The target is an antibiotic acetyltransferase from Nibribacter ruber.

Target sequence: MAGEDPDIFSKGDIVIGNDVWIGAHSIVLSGVTIGNGAIIGANSVVTKDLPPYSIAVGTPAKVIKYRFEPEIIEKLQQIQWWNWDKDKFNKNRQLFQGKLTTDKLDTLV

Starting nanobody (both chains are numbered sequentially): QVQLQESGGGLVQAGGSLRLSCAASGTISRDSIMGWYRQAPGKEREFVAAIVRDGTTEYADSVKGRFTISRDNAKNTVYLQMNSLKPEDTAVYYCAVLNIFPEEGRMTEYWGQGTQVTVSS

Co-folded model of the target and the binder:
């Protein structure tokens, strides 16, 4: 035993990004980072880091699909919308309404 | 809503084969994942296999090389061909449909009532 009693989040035992969905009865092992926007299917066991916007299933969980095309994912990572203040988020609300397109990503204010 | 009906379970001797079918009725999203899960008595439900509409598949390590998942998108039906069956494969097999909503970052899960597969030694 390490004799240490840190906050789970501060130790990085499990790091879950923004906009993550975890299906019922799934297990995430300690030390795993789940990227922003990931979706984890039901009854999955996540043993390794999952990339942003990935969709993973299984035991162990494996990426089977992505939420968006690679170009859109790359742009989302560049703009880092999870760091926006409330004013910027509200000015660009249409990014999160309807289909996500490169046009929307190229016209942020 | 989605309703699922499994069929094809039964009793089979070790080394034998069974083919499970699952017909889905209702609205299936174009981003859906269809899959099979199983639950043996006293154990947790475990993943068996999944297939995306484009044909991409994923299998549990314990069934790779023995089981083959396929889907007929026109009939909204998923199949599990189970070969070289072992007593350890004995379980209730559940069909699942995972409707993915990419922009909302969420999914909706639908489950069948299950079909019993029993593999005698």
């Amino acid at each position: 035993m390490a004799g240490e009693d840190p906050d789970i989040f501060s130790k990085g035992d499990i790091v879950i990004g923004n906009d993550v969905w975890i299906g019922a009865h799934s297990i995430v092992l300690s030390g795993v980072t789940i990227g922003n926007g990931a979706i984890i299917g039901a009854n999955s066991v996540v043993t390794k880091d999952l990339p942003p916007y990935s969709i993973a299933v299984g035991t162990p969980a494996k990426v089977i699909k992505y939420r968006f095309e690679p170009e859109i994912i790359e742009k989302l990572q560049q703009i880092q919308w999870w760091n926006w203040d409330k004013d910027k988020f509200n000015k660009n609300r249409q990014l999160f309404q309807g289909k996500l397109t490169t046009d929307k990503l190229d016209t942020l204010v | 809503q989605v309703q699922l009906q499994e069929s094809g379970g039964g009793l089979v001797q070790a080394g034998g084969s069974l083919r499970l079918s699952c017909a889905a009725s209702g609205t299936i999203s174009r981003d859906s994942i269809m899959g099979w899960y199983r639950q043996a008595p006293g154990k947790e439900r475990e993943f068996v296999a999944a297939i995306v509409r484009d044909g991409t598949t994923e299998y549990a390590d314990s069934v790779k090389g023995r089981f083959t998942i396929s889907r007929d998108n026109a009939k909204n039906t998923v199949y599990l061909q189970m070969n070289s069956l072992k007593p350890e494969d004995t379980a209730v097999y559940y069909c699942a449909v995972l409707n993915i909503f990419p922009e909302e970052g969420r999914m909706t899960e639908y489950w069948g009532q299950g079909t019993q597969v029993t593999v005698s030694s």

Every structure and binding outcome here is a computed prediction, untested by experiment.

## Round 1: Glu103Tyr, Arg106Ile, Glu109Phe

In the binder's CDR3, Glu103 lies against target Phe68, Lys99 and Leu100 and hydrogen-bonds to the Leu100 backbone. Arg106 touches target Trp21, and Glu109 target Ala42.

We'd expect this variant to bind more weakly than the starting design, which stays the current lead. Tyr103 and Phe109 keep their neighbors, but the hydrogen bond goes and Ile106 loses Trp21. Either loss could contribute.

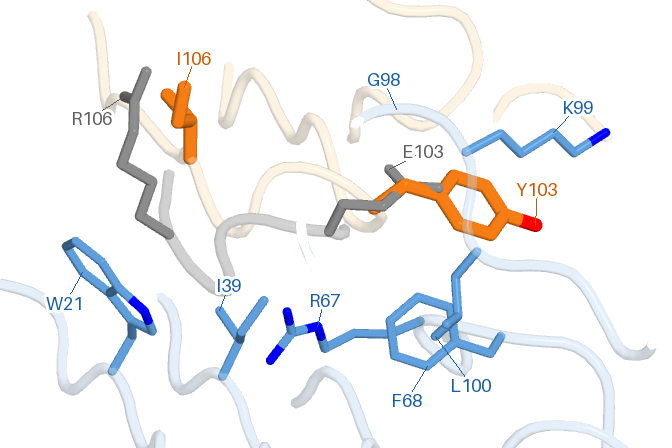
Glu103Tyr and Arg106Ile near target Trp21, Phe68, Lys99 and Leu100, with old side chains gray, new ones orange and target residues blue. The close-ups each come from a single predicted structure, whose polar contacts are dashed; the discussion ignores those that don't recur across predictions.

## Round 2: Arg53Trp, Pro102Asn, Glu103Ile

Arg53 in CDR2 has no steady partner. In CDR3, Pro102 touches target Arg67 and Phe68, with a backbone hydrogen bond to Arg67, while Glu103 sits by target Phe68, Lys99 and Leu100.

Predicted binding is enhanced, and this variant becomes the current lead. The pose shifts, and Trp53 meets target Ile55 and Lys65. Asn102 adds hydrogen bonds to the target backbone at Phe96 and Gly98, and Ile103 nestles among target Phe68, Leu76, Trp81, Leu95 and Phe96. Covering that hydrophobic pocket plausibly helps, though the three mutations share the credit.

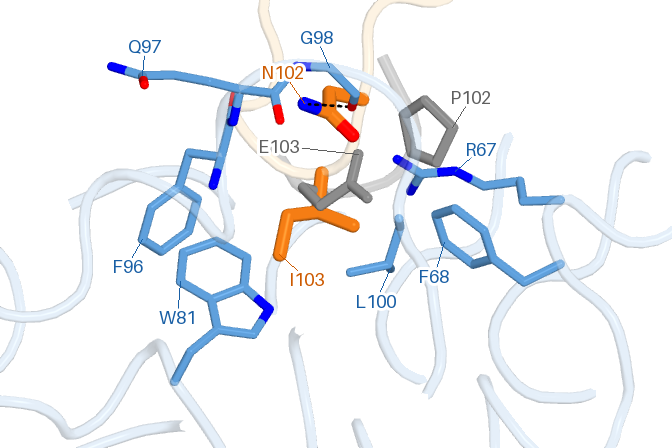
Glu103Ile and Pro102Asn near target Phe68, Trp81, Phe96 and Gly98, with the old binder laid onto the new pose.

## Round 3: Glu104Met

Glu104 in CDR3 rests against target Phe96.

The mutation leaves the modelled complex about as stable as before and is not kept. Methionine also reaches target Trp81 and Phe89, but this extra hydrophobic contact brings no evident benefit.

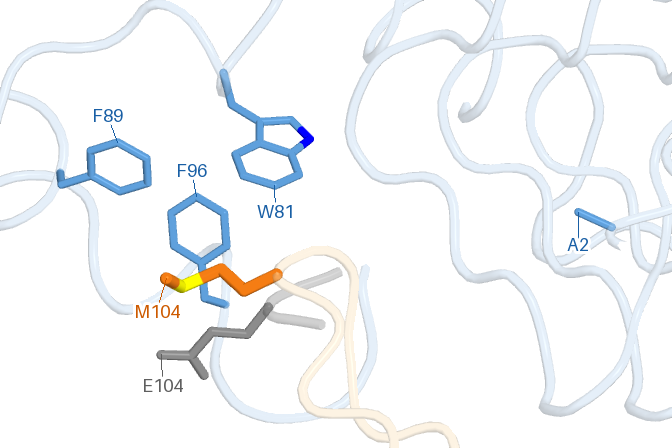
Glu104Met beside target Trp81, Phe89 and Phe96.

## Round 4: Ile33Thr, Asn102Tyr, Glu109Asp

Ile33 in CDR1 touches target Ile55. In CDR3, Asn102 hydrogen-bonds with target Arg67, Phe96 and Gly98, and Glu109 grazes target Trp21, Gly23, Ala24 and Ala42.

Under these mutations, predicted affinity falls sharply, and the current lead stands. No reliable placement of the binder emerges. Tyrosine may be too bulky for asparagine's polar niche, but the other mutations could also be responsible.

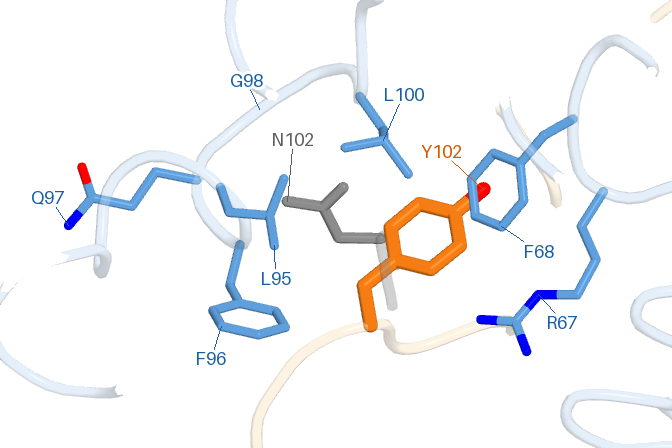
Asn102Tyr with target Arg67, Phe96 and Gly98.

## Round 5: Val52Asn, Glu58Gln, Gly105Ser

In CDR2, Val52 lies against target Ile64 and Lys65, while Glu58 touches target Val57 and Ile64 and forms a salt bridge with target Lys62. Gly105 in CDR3 brushes target Asp19.

We'd expect weaker binding than the current lead's, so the variant is dropped. Asn52 hydrogen-bonds to the Ile64 backbone, and Ser105 to target Asp19, Gly37 and Arg67. These gains may not repay the lost Lys62 salt bridge and the cost of stripping water from polar groups.

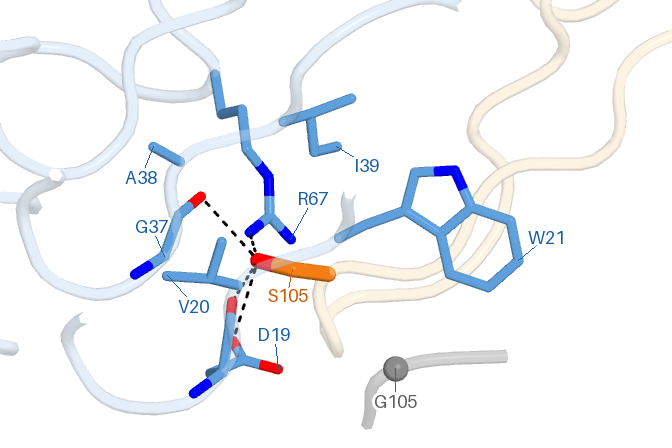
Gly105Ser near target Asp19, Gly37, Ile39 and Arg67.

## Round 6: Arg30Lys

Arg30 in CDR1 makes only glancing contact with target Lys99.

Predicted binding is preserved, and arginine stays. Lys30 finds no steady partner, suggesting that this peripheral position contributes little.

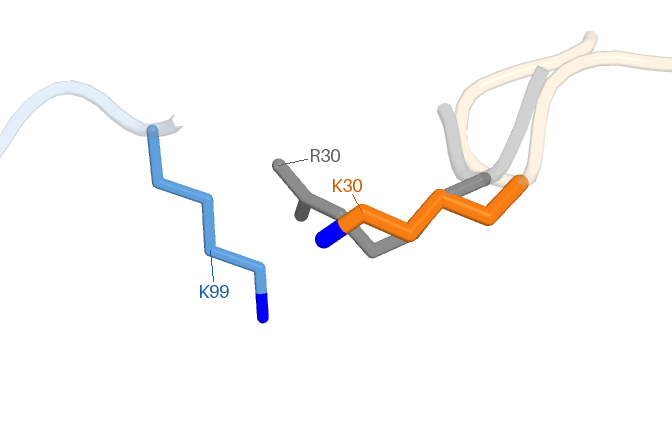
Arg30Lys and target Lys99.

## Round 7: Asp54Tyr

Asp54 in CDR2 sits against target Lys65 and forms a salt bridge with it.

The mutation strongly destabilizes the predicted complex and is discarded. The binder no longer has a dependable pose. Losing the negative charge while adding a bulky ring is a plausible cause.

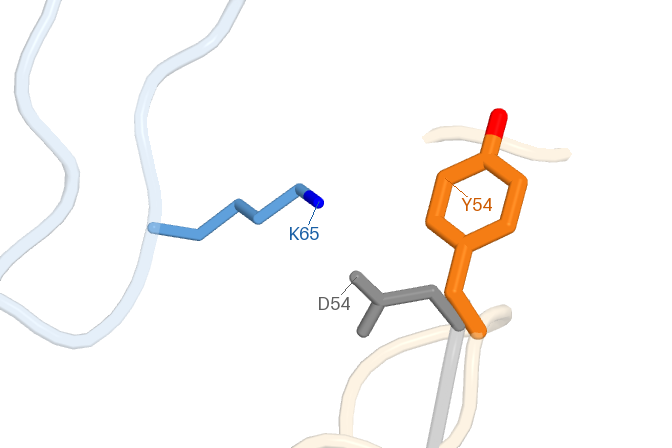
Asp54Tyr near target Lys65, with the variant laid onto the earlier design's pose.

## Round 8: Gly105Glu

Gly105 in CDR3 just skims target Asp19.

Computed affinity hardly moves, and glycine stays. Glu105 makes no lasting contact, so its charge probably remains in solvent.

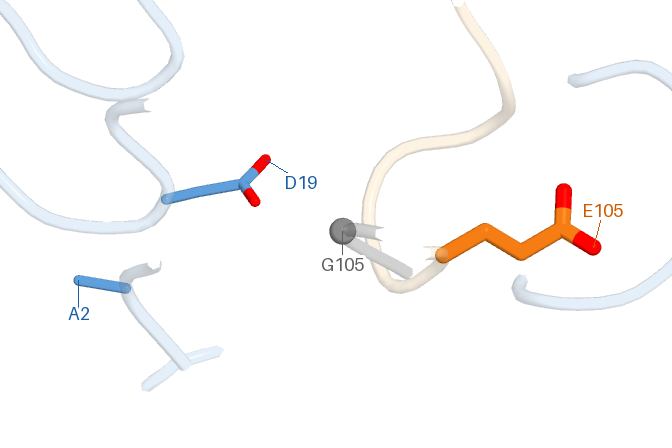
Gly105Glu near target Ala2 and Asp19.

## Round 9: Asp54Glu

Asp54 in CDR2 pairs with the positive charge of target Lys65.

We'd expect binding on par with the current lead's, which is retained. Glutamate keeps the salt bridge, and binder Asp31 forms another with Lys65, perhaps offsetting the contacts that binder Trp53 and Ile103 lose.

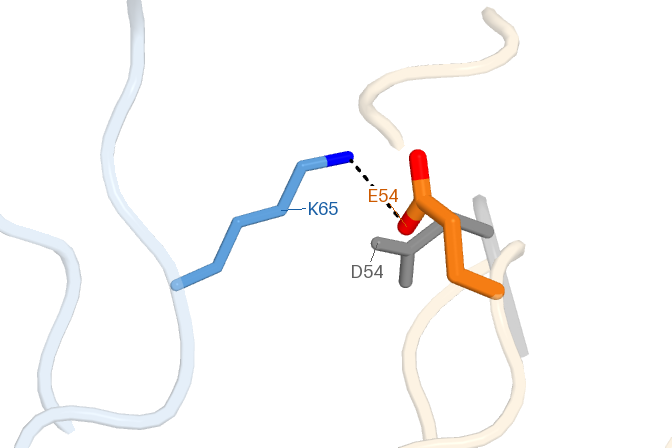
Asp54Glu and target Lys65.

## Round 10: Thr57Ala

Thr57 in CDR2 has no steady contact with the target.

Predicted binding is enhanced, making this the current lead. Ala57 has no partner either. Binder Ala50 now touches target Val57, while binder Asn102 loses its backbone bond to target Arg67. These contacts do not readily explain the gain.

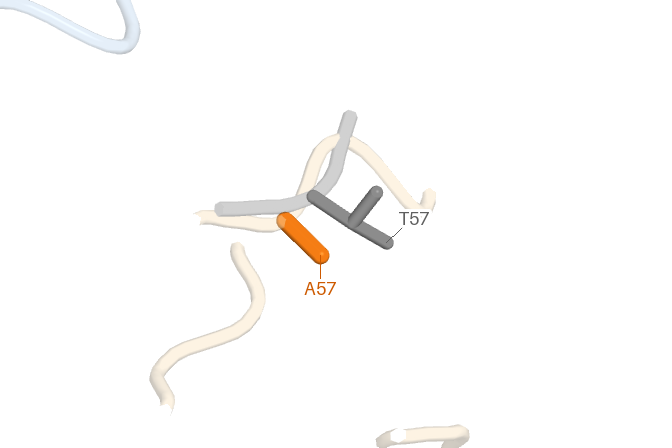
Thr57Ala, with no target residue close enough to be drawn.

## Round 11: Thr56Ser

Thr56 in CDR2 lightly touches target Ile64.

The modelled complex is about as stable as before, and threonine stays. Serine makes the same faint contact, so the methyl group seems dispensable. Binder Asn102 regains its bond to target Arg67 without evident benefit.

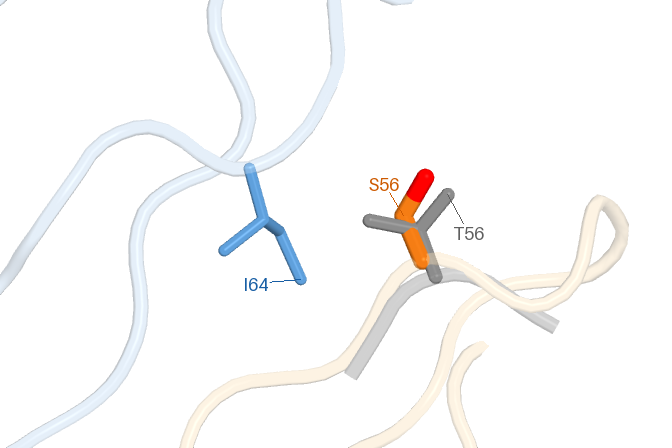
Thr56Ser beside target Ile64.

## Round 12: Asp54Pro

Asp54 in CDR2 still holds its salt bridge to target Lys65.

Predicted affinity moves downward, and aspartate stays. Pro54 makes no steady contact, and neighboring Trp53 trades its packing against target Ile55 and Lys65 for a backbone hydrogen bond. Binder Asp31 pairs with Lys65 instead, apparently without compensating. Taken with the tyrosine and glutamate variants, this suggests that position 54 needs an acid.

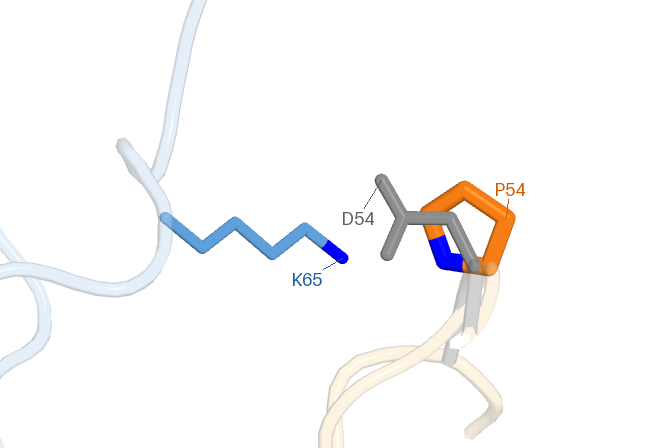
Asp54Pro and target Lys65.

## Round 13: Glu104Gly

Glu104 in CDR3 now lies against target Phe89 and Phe96.

We'd expect stronger binding, and this variant becomes the current lead. The Gly104 backbone hydrogen-bonds to target Asp19. Binder Phe101 gains a backbone bond to target Arg67, and binder Asn102 reaches the backbone of target Leu95. Since methionine made little difference, the benefit probably comes from glycine's small size and flexibility more than from removing the charge.

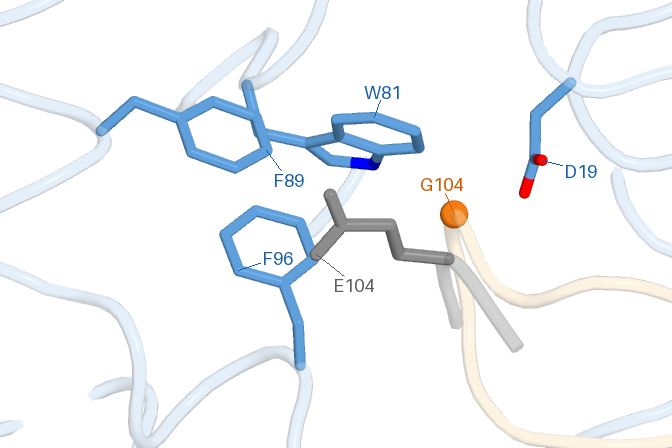
Glu104Gly among target Asp19, Trp81, Phe89 and Phe96.

## Round 14: Trp53Arg, Asn102Leu, Ile103Gly

Trp53 in CDR2 covers target Ile55 and Lys65. In CDR3, Asn102 hydrogen-bonds to the target backbone at Leu95, Phe96 and Gly98, and Ile103 fills the hydrophobic pocket.

Predicted binding is diminished, and none of these is kept. Arg53 has no steady partner. Leu102 meets target Trp81, Leu95 and Phe96, and the Gly103 backbone bonds to target Asp19. Leucine seems only a partial substitute in the pocket and cannot make asparagine's side-chain hydrogen bonds, though the individual costs are unresolved.

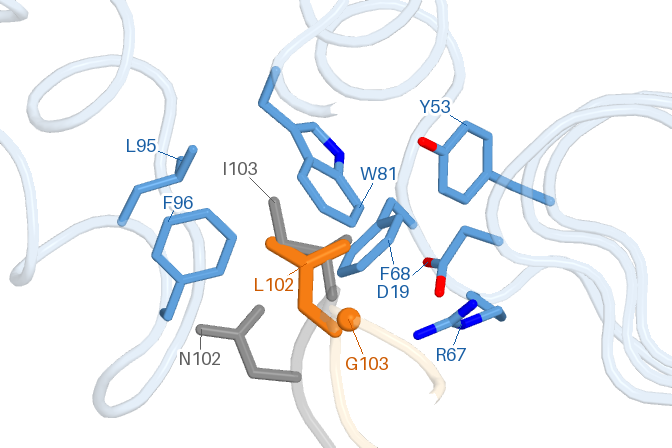
Asn102Leu and Ile103Gly near target Asp19, Trp81, Leu95 and Phe96.

## Round 15: Arg30Pro, Leu98Tyr, Asn102Ser

Arg30 in CDR1 sits near the like charge of target Lys99. In CDR3, Leu98 touches target Trp21, and Asn102 bonds to the target backbone at Leu95, Phe96 and Gly98.

These mutations destabilize the predicted complex, so the current lead stands. Pro30 has no partner, Tyr98 leaves Trp21 for target Gly41 and Ala42, and Ser102 bonds only to Phe96. The thinner hydrogen-bond network and lost Trp21 contact may outweigh any relief of repulsion.

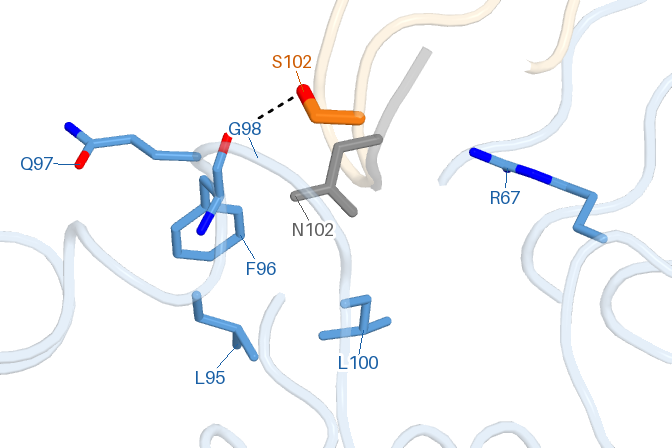
Asn102Ser near target Leu95, Phe96 and Gly98.

## Round 16: Thr56Ser

In the current lead, Thr56 of CDR2 rests against target Ile64.

Computed affinity is essentially unchanged, and threonine stays. Serine only grazes Ile64, again suggesting that this contact matters little.

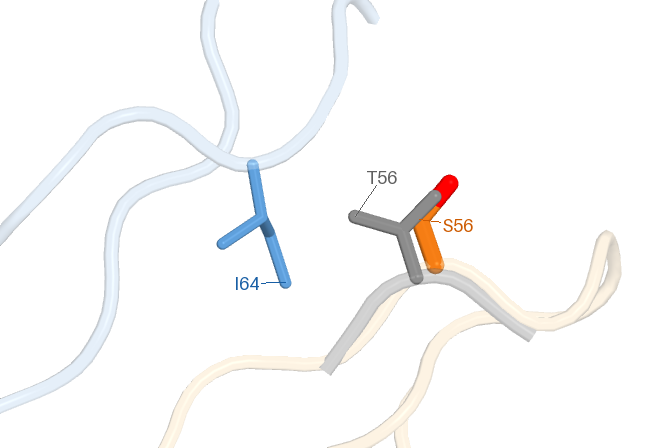
Thr56Ser next to target Ile64.

## Round 17: Ile100Leu, Phe101Pro, Glu109Phe

In CDR3, Ile100 touches target Ile39, and the Phe101 backbone bonds to target Arg67. Glu109 lies against target Trp21 and hydrogen-bonds to the backbone of target Ala24.

We'd expect weaker binding than the current lead's, so the variant is dropped. Leu100 moves to target Ile55, Pro101 takes over Ile39 and keeps the Arg67 bond, and Phe109 touches target Ala42. The Ala24 bond disappears, as do those from framework Arg45 to target His25 and Asn43, which together may explain the decline.

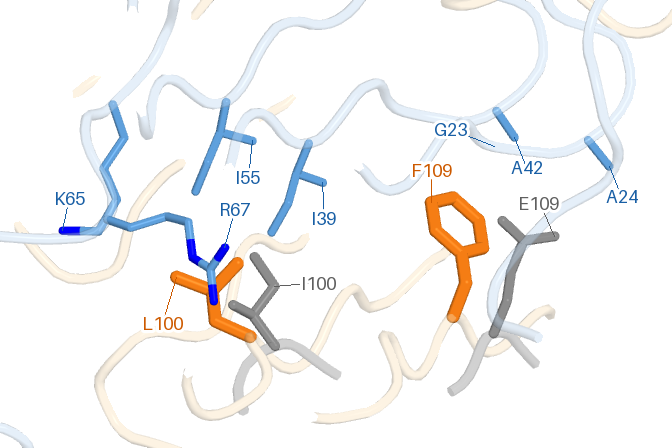
Glu109Phe and Ile100Leu near target Ala24, Ile39, Ala42 and Ile55.

## What this target wants

The best design comes from round 13 and carries Arg53Trp, Thr57Ala, Pro102Asn, Glu103Ile and Glu104Gly. Its interface is modelled with confidence, and its predicted binding is far stronger than the starting nanobody's.

Final sequence: QVQLQESGGGLVQAGGSLRLSCAASGTISRDSIMGWYRQAPGKEREFVAAIVWDGTAEYADSVKGRFTISRDNAKNTVYLQMNSLKPEDTAVYYCAVLNIFNIGGRMTEYWGQGTQVTVSS

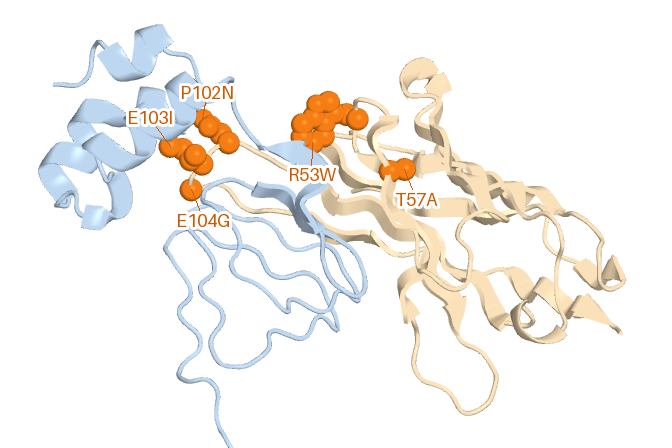
The final complex, with the target pale blue, the binder pale orange and side chains that differ from the start as orange spheres.

In CDR3, the predictions favor a hydrophobic residue such as isoleucine at 103, filling the target pocket of Phe68, Leu76, Trp81, Leu95 and Phe96. Beside it they favor asparagine at 102 to bond with the target backbone, and glycine at 104. Only the glycine's benefit is shown by a single mutation. Binder Leu98, Ile100, Met107 and Glu109 cover the target's Trp21 and Ile39 patch.

In CDR2, the predictions favor an acid at 54 facing target Lys65 and, for unclear reasons, alanine at 57. The best design also sets Trp53 against target Ile55 and Lys65, and pairs Glu58 with target Lys62. Framework Tyr37, Arg45 and Phe47 gather around target Asn43.

Binder positions 30, 56 and 105 tolerate the single substitutions tried. The predictions disfavor tyrosine or proline at 54, along with combinations that replace Asn102 or Glu109. Extra contacts alone do not ensure better predicted binding, particularly when an existing salt bridge or hydrogen bond is given up.